User: The target is ribonuclease VapC from Alphaproteobacteria: MPICVIDTSAVFADLNEETGAEEARRWLRDAAISAVNLQEIVSKAVDKGVPAEGISELIAALRLDVRPLDHNLALTAGLMRDATKRVGLSHGDRACLALAKKLDLPAVTADRAWAEIAEAIGVEVVLIR

The starting nanobody, numbered sequentially along its chain, is: QVQLVESGGGVVQPGRSLRLSCAASGFTSAVISMGWYRQAPGKQRELVASIRIFSGKINYADSVKGRFTISRDNSKNTMYLQMNSLKPEDTAVYYCAKVVRYRSSREEYWGQGTQVTVSS

Structure prediction before any mutation:
């Protein structure tokens, strides 16, 4: 059973050894992640020239609990638009938050803007930095 | 079992060049960074050069910038350090290192080191 839902920025903080990497790594022990965020991670690694085999091996090694963006989650994420548009959250950010809301788990992120909207959407937000 | 083996060290005169190699074997987890470190007698181990795999960022110590170049050959699972314009202060044991990730674990693997001596 996962203890959190982790977003793209926190995963990259770990992988790139940015500030907060150690805390992100602790949350990754039992983390769920939206398939939308997984797609984003893979796409960004491709943009950096990481070979496809290396990307696949790393994703497998992280052992993340990947969850689909189904019909109800897509609606939930879309309905967050009004509360989140002023802080510039992406569709992937809202997919992460919708999953966290569905699972009743904290959303773990490196993006401080999420803290500003946490109460409005009813999701606990944990900042790794 | 994971192993890192350095080679290419030796004794050279100032101004000459050396190329260190680091051969890796037994890795079964994803590597996220790799690099070269050195330790001179009586001093702490210091970073010489590193590569972060996902960002592509390469870092050099100020003391070697412009003289040393880190590179890798993924087809041979080998990392290199080209050391040009060597100075006596570059004398040290040079170590290669890799950082791997598996689930929540972050582990560092180190080679046994290769001696580089620059003397007039």
């Amino acid at each position: 059973m996962p203890i959190c839902v982790i977003d793209t920025s926190a995963v990259f903080a770990d992988l790139n050894e940015e500030t907060g990497a150690e805390e992100a790594r602790r949350w990754l022990r039992d983390a769920a992640i939206s398939a939308v965020n997984l797609q984003e991670i893979v796409s960004k690694a491709v943009d950096k020239g990481v070979p496809a085999e290396g990307i696949s091996e790393l994703i497998a090694a992280l052992r993340l609990d990947v969850r689909p963006l189904d019909h109800n989650l897509a609606l939930t994420a879309g309905l967050m638009r009004d509360a989140t548009k002023r802080v510039g959250l992406s569709h992937g950010d809202r997919a992460c938050l919708a999953l966290a809301k569905k699972l009743d788990l904290p959303a773990v992120t490196a993006d401080r803007a999420w803290a500003e909207i946490a109460e409005a959407i009813g999701v606990e937000v944990v900042l790794i930095r | 079992q994971v192993q890192l083996v350095e080679s290419g060290g030796g004794v050279v005169q100032p101004g000459r060049s050396l190329r260190l190699s680091c051969a890796a074997s037994g890795f079964t987890s994803a590597v996220i960074s790799m690099g070269w470190y050195r330790q001179a007698p009586g001093k702490q181990r210091e970073l010489v050069a590193s590569i972060r795999i996902f960002s592509g960022k390469i870092n050099y110590a100020d003391s070697v910038k412009g003289r040393f170049t880190i590179s890798r050959d993924n087809s041979k699972n080998t990392m290199y350090l080209q050391m040009n314009s060597l100075k006596p202060e570059d004398t040290a044991v040079y170590y290669c290192a890799k950082v791997v990730r598996y689930r929540s674990s972050r582990e560092e693997y180190w080679g046994q080191g290769t001696q580089v001596t620059v003397s007039s």

All structures and binding outcomes here are predictions, with no measurements behind them.

What does R103Y in the binder's CDR3 do?

Advisor: It is predicted to diminish binding. R103 forms a salt bridge with target D30, hydrogen-bonds to the backbone of target R29 and A61, and rests against target R63. Losing the charge pair may be the cost, but the new design cannot be placed reliably. The start remains the current lead.

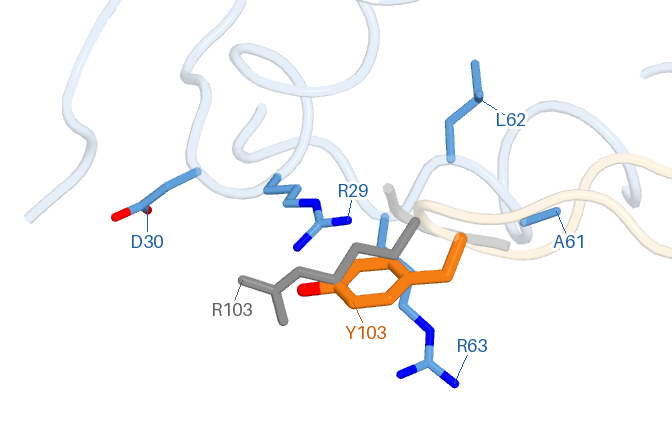
R103Y near target R29, D30 and R63, with the old side chain gray, the new one orange and target residues blue. In every panel, a dashed line is a polar contact in that particular model; a bond that most other predictions lack is treated as absent in the text.

User: What about R101N with Y102M, in the same loop?

Advisor: Together they are predicted to diminish binding sharply. R101 pairs with target D14, while Y102 lies against target A61 and hydrogen-bonds to target R63. The edits remove a charge and an aromatic ring, and with no trustworthy pose, either could be responsible.

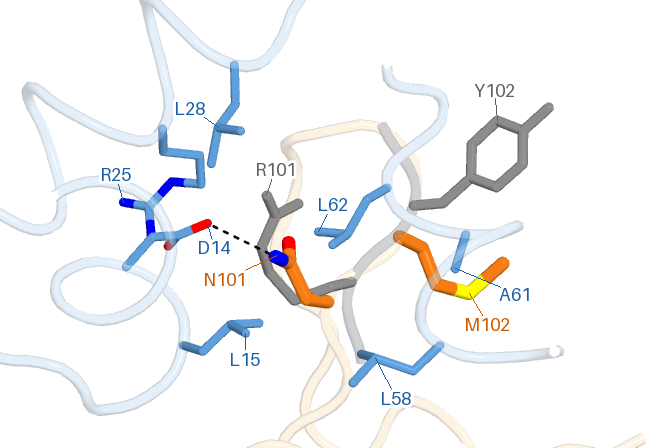
R101N and Y102M beside target D14, R25 and A61.

User: And R103I?

Advisor: This too is predicted to diminish binding, so the start stays. Isoleucine cannot replace arginine's salt bridge to target D30, a plausible reason, although its own contacts are uncertain.

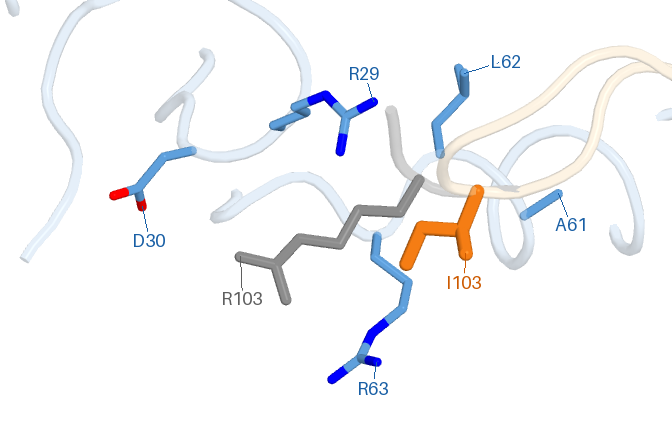
R103I with target R29, D30 and R63.

User: How does S33K in CDR1 fare with F54Y in CDR2?

Advisor: The pair is predicted to boost binding, and both edits enter the current lead. Binder position 33 only grazes target E17, before and after. Y54 keeps phenylalanine's contacts with target F12, A45, V50 and L58 and adds L15. Nearby, binder R52 settles against target E17 and binder S55 gains a backbone hydrogen bond to target K48, while binder I32 and R101 lose some packing. Fuller coverage of the hydrophobic patch may explain the gain, but neither edit is isolated.

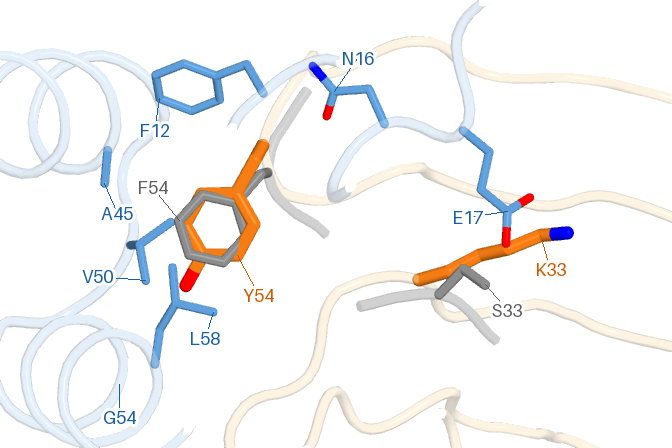
F54Y and S33K with target F12, E17, A45, V50 and L58.

User: What happens with A30N in CDR1?

Advisor: Predicted binding is about the same, and the edit is not kept. Asparagine leans on target L58 as alanine does. New contacts elsewhere, including a hydrogen bond from binder S29 to target E57, bring no clear benefit.

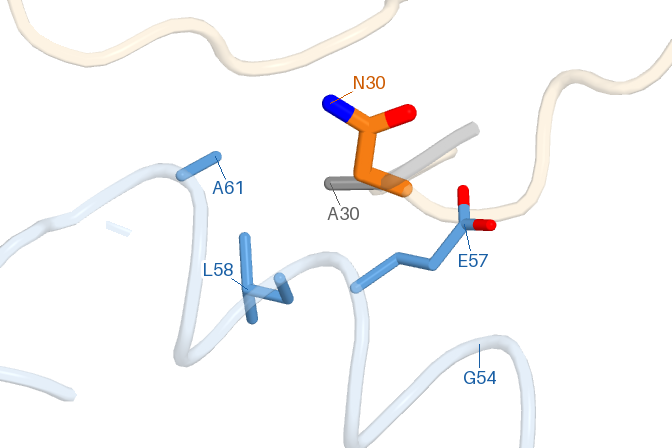
A30N beside target E57 and L58.

User: Suppose Y54D is combined with R103K?

Advisor: That is predicted to diminish binding greatly, leaving no dependable pose. Aspartate puts a charge where tyrosine covers the target's hydrophobic patch, which is probably costly. Lysine keeps the positive charge of R103 near target R63, but its share of the loss cannot be separated.

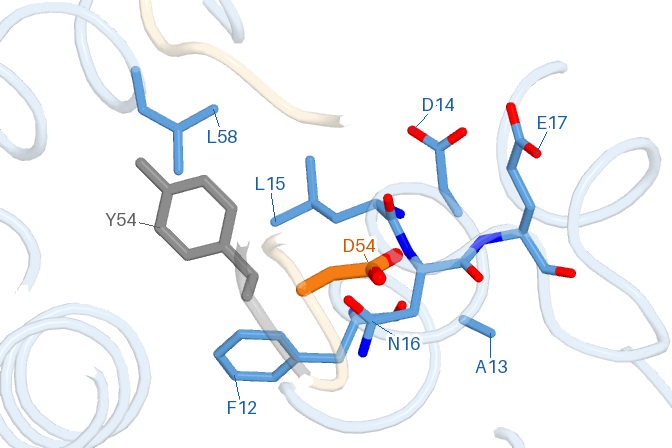
Y54D, overlaid on the earlier design's pose, near target F12, L15 and L58.

User: What about S29F in CDR1 with Y54F?

Advisor: These edits are predicted to diminish binding. S29 only brushes target E57, whereas Y54 is well seated on the hydrophobic patch. The new arrangement is unresolved, so the cause could be added bulk at 29, the missing hydroxyl at 54, or both.

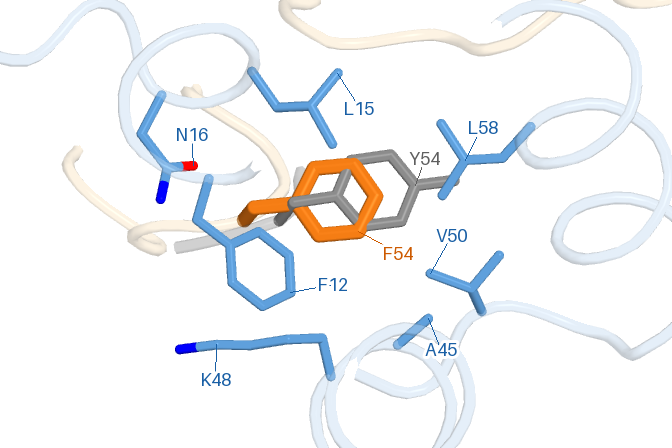
Y54F among target F12, L15, A45, V50 and L58.

User: What is the effect of T28D in CDR1?

Advisor: It leaves predicted binding essentially unchanged, and T28 stays. Both residues sit against target E57, which binder A30 now also touches. Placing an acid beside a glutamate carries no evident penalty here.

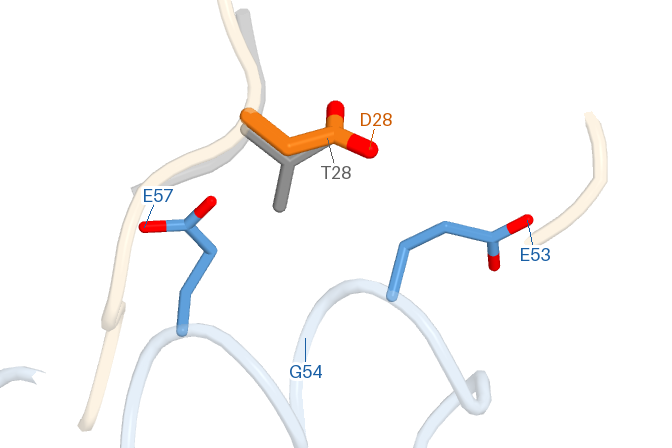
T28D near target E53 and E57.

User: And S55D in CDR2 with R101Y in CDR3?

Advisor: Binding is predicted to hold level, so neither is carried forward. D55 still touches target N16, but loses serine's backbone hydrogen bonds to target N16 and K48 and approaches the like-charged target E18. Binder R52 also loses its salt bridge to target E17. Y101 trades the salt bridge with target D14 for a hydrogen bond and contacts target L15, L58, A61 and L62. The broader packing may offset the polar losses.

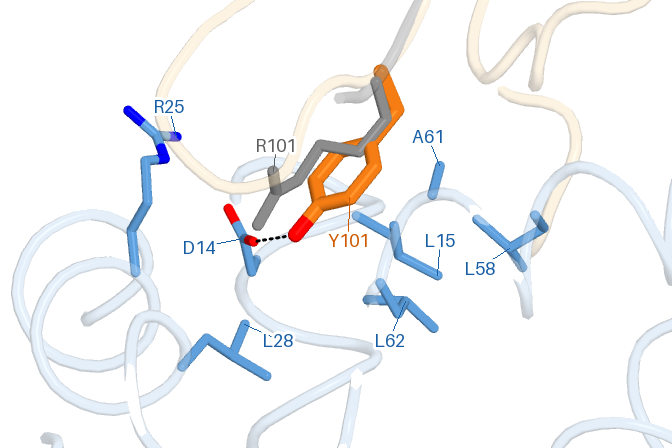
R101Y with target D14, L15, L58, A61 and L62.

User: How does I53E in CDR2 do?

Advisor: It is predicted to diminish binding. I53 makes only glancing contact with target K48 and V50, and the glutamate's placement is uncertain, so the contacts explain little. A charge may be unwelcome at the edge of the hydrophobic patch.

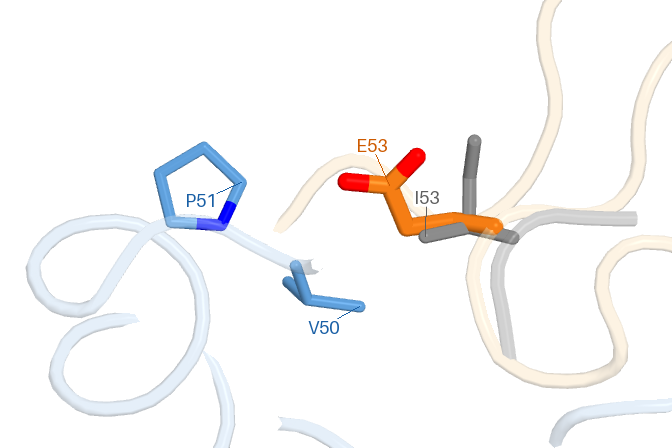
I53E beside target V50 and P51.

User: What does Y54L do alone?

Advisor: The edit is predicted to diminish binding, and no reliable pose emerges. Leucine is hydrophobic but shorter than tyrosine and lacks its flat ring and hydroxyl. This suggests that spanning target F12, L15, A45, V50 and L58 takes more than a greasy side chain.

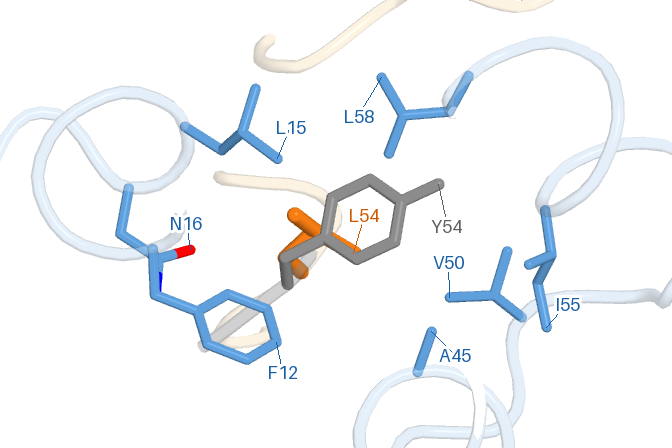
Y54L among target F12, L15, A45, V50 and L58.

User: What about T28N with R52N, in CDR1 and CDR2?

Advisor: No real change in binding is predicted, and the current lead stands. N28 has less contact with target E57 than threonine does. N52 replaces the salt bridge to target E17 with hydrogen bonds to that residue and to the backbone of target L15, while binder S55 loses its bond to target K48. Neutral hydrogen bonding seems able to stand in for this charge pair.

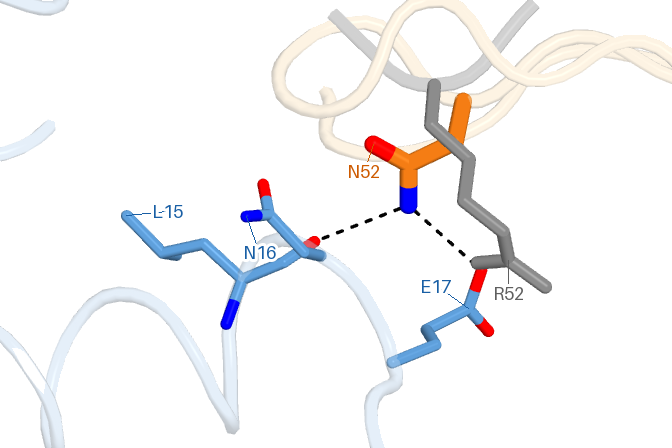
R52N with target L15, N16 and E17.

User: And I53T with Y54F?

Advisor: This combination is predicted to diminish binding severely. It shrinks a residue at the fringe of target K48 and V50 and strips the hydroxyl from the neighboring ring, leaving the new contacts unclear. Both designs that restore F54 lose ground, which hints at a preference for tyrosine, though each carries a second edit.

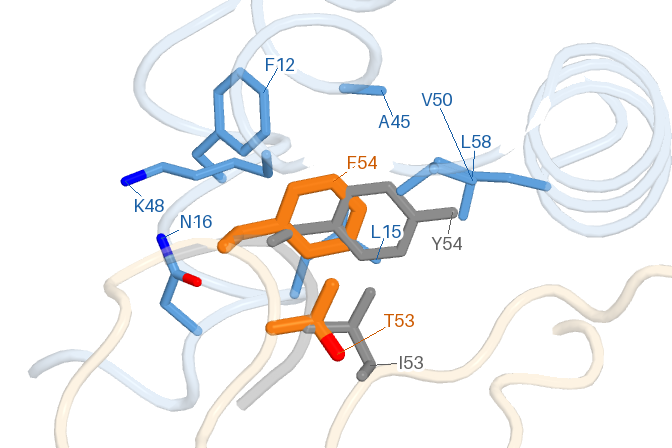
Y54F and I53T near target F12, L15, K48 and V50.

User: How about Y54Q with S55W?

Advisor: Predicted binding diminishes steeply, and the binder's position is in doubt. Glutamine offers the target's hydrophobic patch a polar amide in place of a ring. Tryptophan may crowd the spot where S55 makes backbone hydrogen bonds to target N16 and K48. Either edit could contribute.

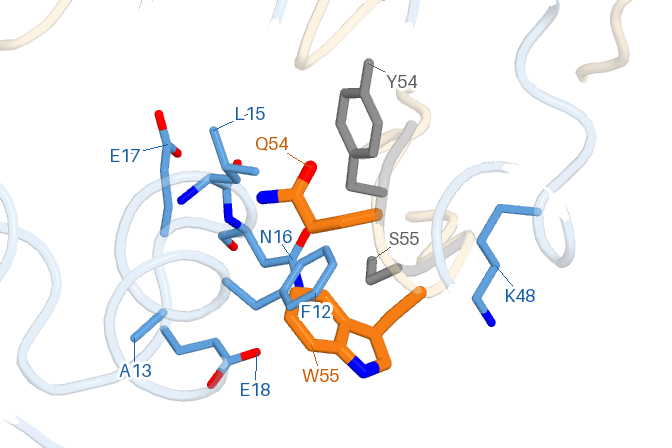
Y54Q and S55W, overlaid on the earlier design's pose, near target F12, L15, N16 and K48.

User: What does R103Y do in the current lead, which carries S33K and F54Y?

Advisor: Here it is predicted to boost binding, and it joins the current lead. In this background, R103 lacks its salt bridge to target D30 and sits close to the positive target R63. Tyrosine keeps the hydrogen bonds to the backbone of target R29 and A61 and still lies against R63, without the like charge. That may be why the same edit fares differently: it removes an attraction from the start, but a repulsion here.

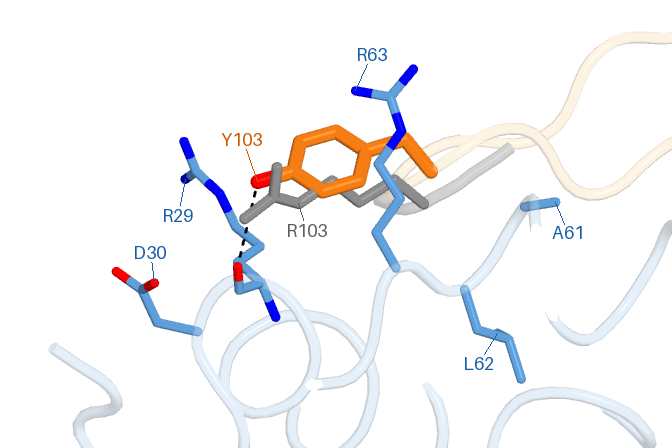
R103Y with target R29, D30, A61 and R63.

User: With Y103 in place, what does Y54L do?

Advisor: It is predicted to diminish binding heavily, so Y54 stays. Again the leucine design cannot be positioned with any certainty. The change in CDR3 apparently does not make up for losing tyrosine's fit against target F12, L15 and their neighbors.

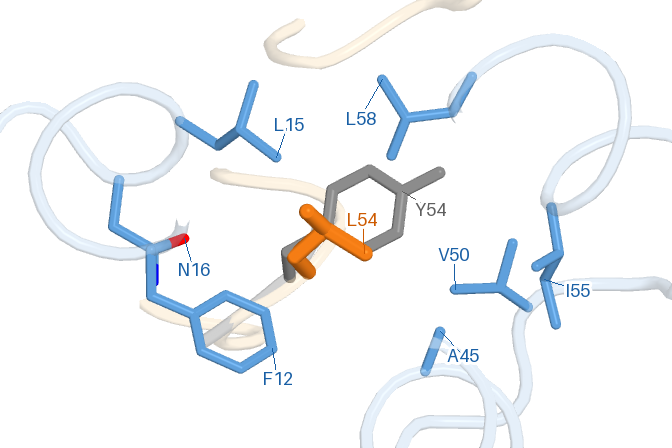
Y54L near target F12, L15, V50 and L58.

User: What about S29T in CDR1 with Y102T in CDR3?

Advisor: The pair is predicted to boost binding strongly, and this design becomes the current lead. Binder position 29 only skims target E57 with either residue. Y102, more engaged in the start, by now hardly reaches target A61, and the same goes for T102. Elsewhere, binder T28, I53 and R101 gain packing against target E53, V50 and R25 respectively, while binder Y103 loses its backbone bond to target A61. The threonines may help the loops settle, but their own contacts do not explain the gain, and neither can be credited alone.

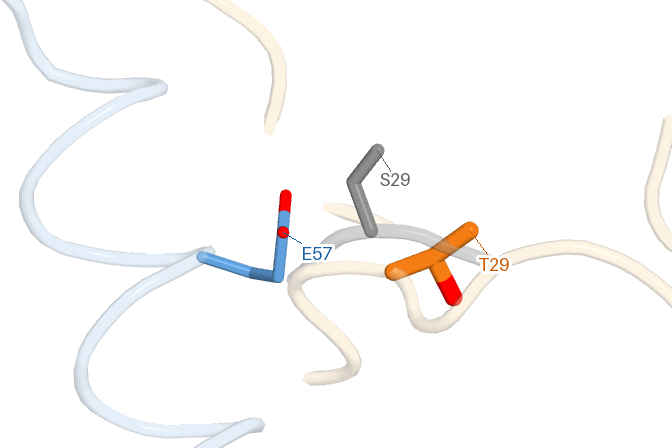
S29T beside target E57.

User: Which design is best overall?

Advisor: The one carrying S29T, S33K, F54Y, Y102T and R103Y. It is predicted to bind far better than the start, and its interface is modelled with confidence.

Its sequence is: QVQLVESGGGVVQPGRSLRLSCAASGFTTAVIKMGWYRQAPGKQRELVASIRIYSGKINYADSVKGRFTISRDNSKNTMYLQMNSLKPEDTAVYYCAKVVRTYSSREEYWGQGTQVTVSS

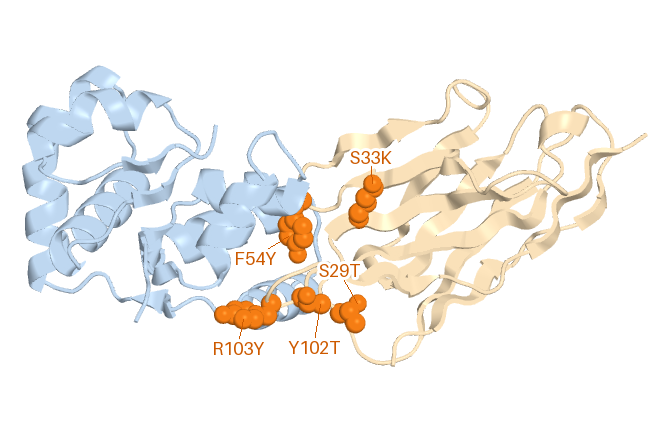
The whole final complex, with the target pale blue, the binder pale orange and side chains that differ from the start as orange spheres.

User: What does this target want from a binder?

Advisor: The predictions most consistently favor tyrosine at binder position 54, covering target F12, L15, A45, V50 and L58. Beside it, they favor isoleucine over glutamate at 53, while S55 supplies backbone hydrogen bonds to target N16 and K48.

The target's acidic D14 and E17 are met by binder R52, R101 and R106, although hydrogen-bonding N52 or Y101 is tolerated in paired edits. At 103, tyrosine is favored against target R29 and R63 in the background where arginine no longer pairs with target D30. Threonines at 29 and 102 are favored as a pair. Binder positions 28 and 30, along target E57 and L58, accept small polar substitutes, and framework residues R72 and N74 bond to the backbone of target K48 and G49.

The predictions argue against leucine at 54 and, in the starting background, isoleucine at 103. Less certainly, since they come with other edits, they also disfavor aspartate or glutamine at 54, bulky rings at 29 or 55, and N101 combined with M102.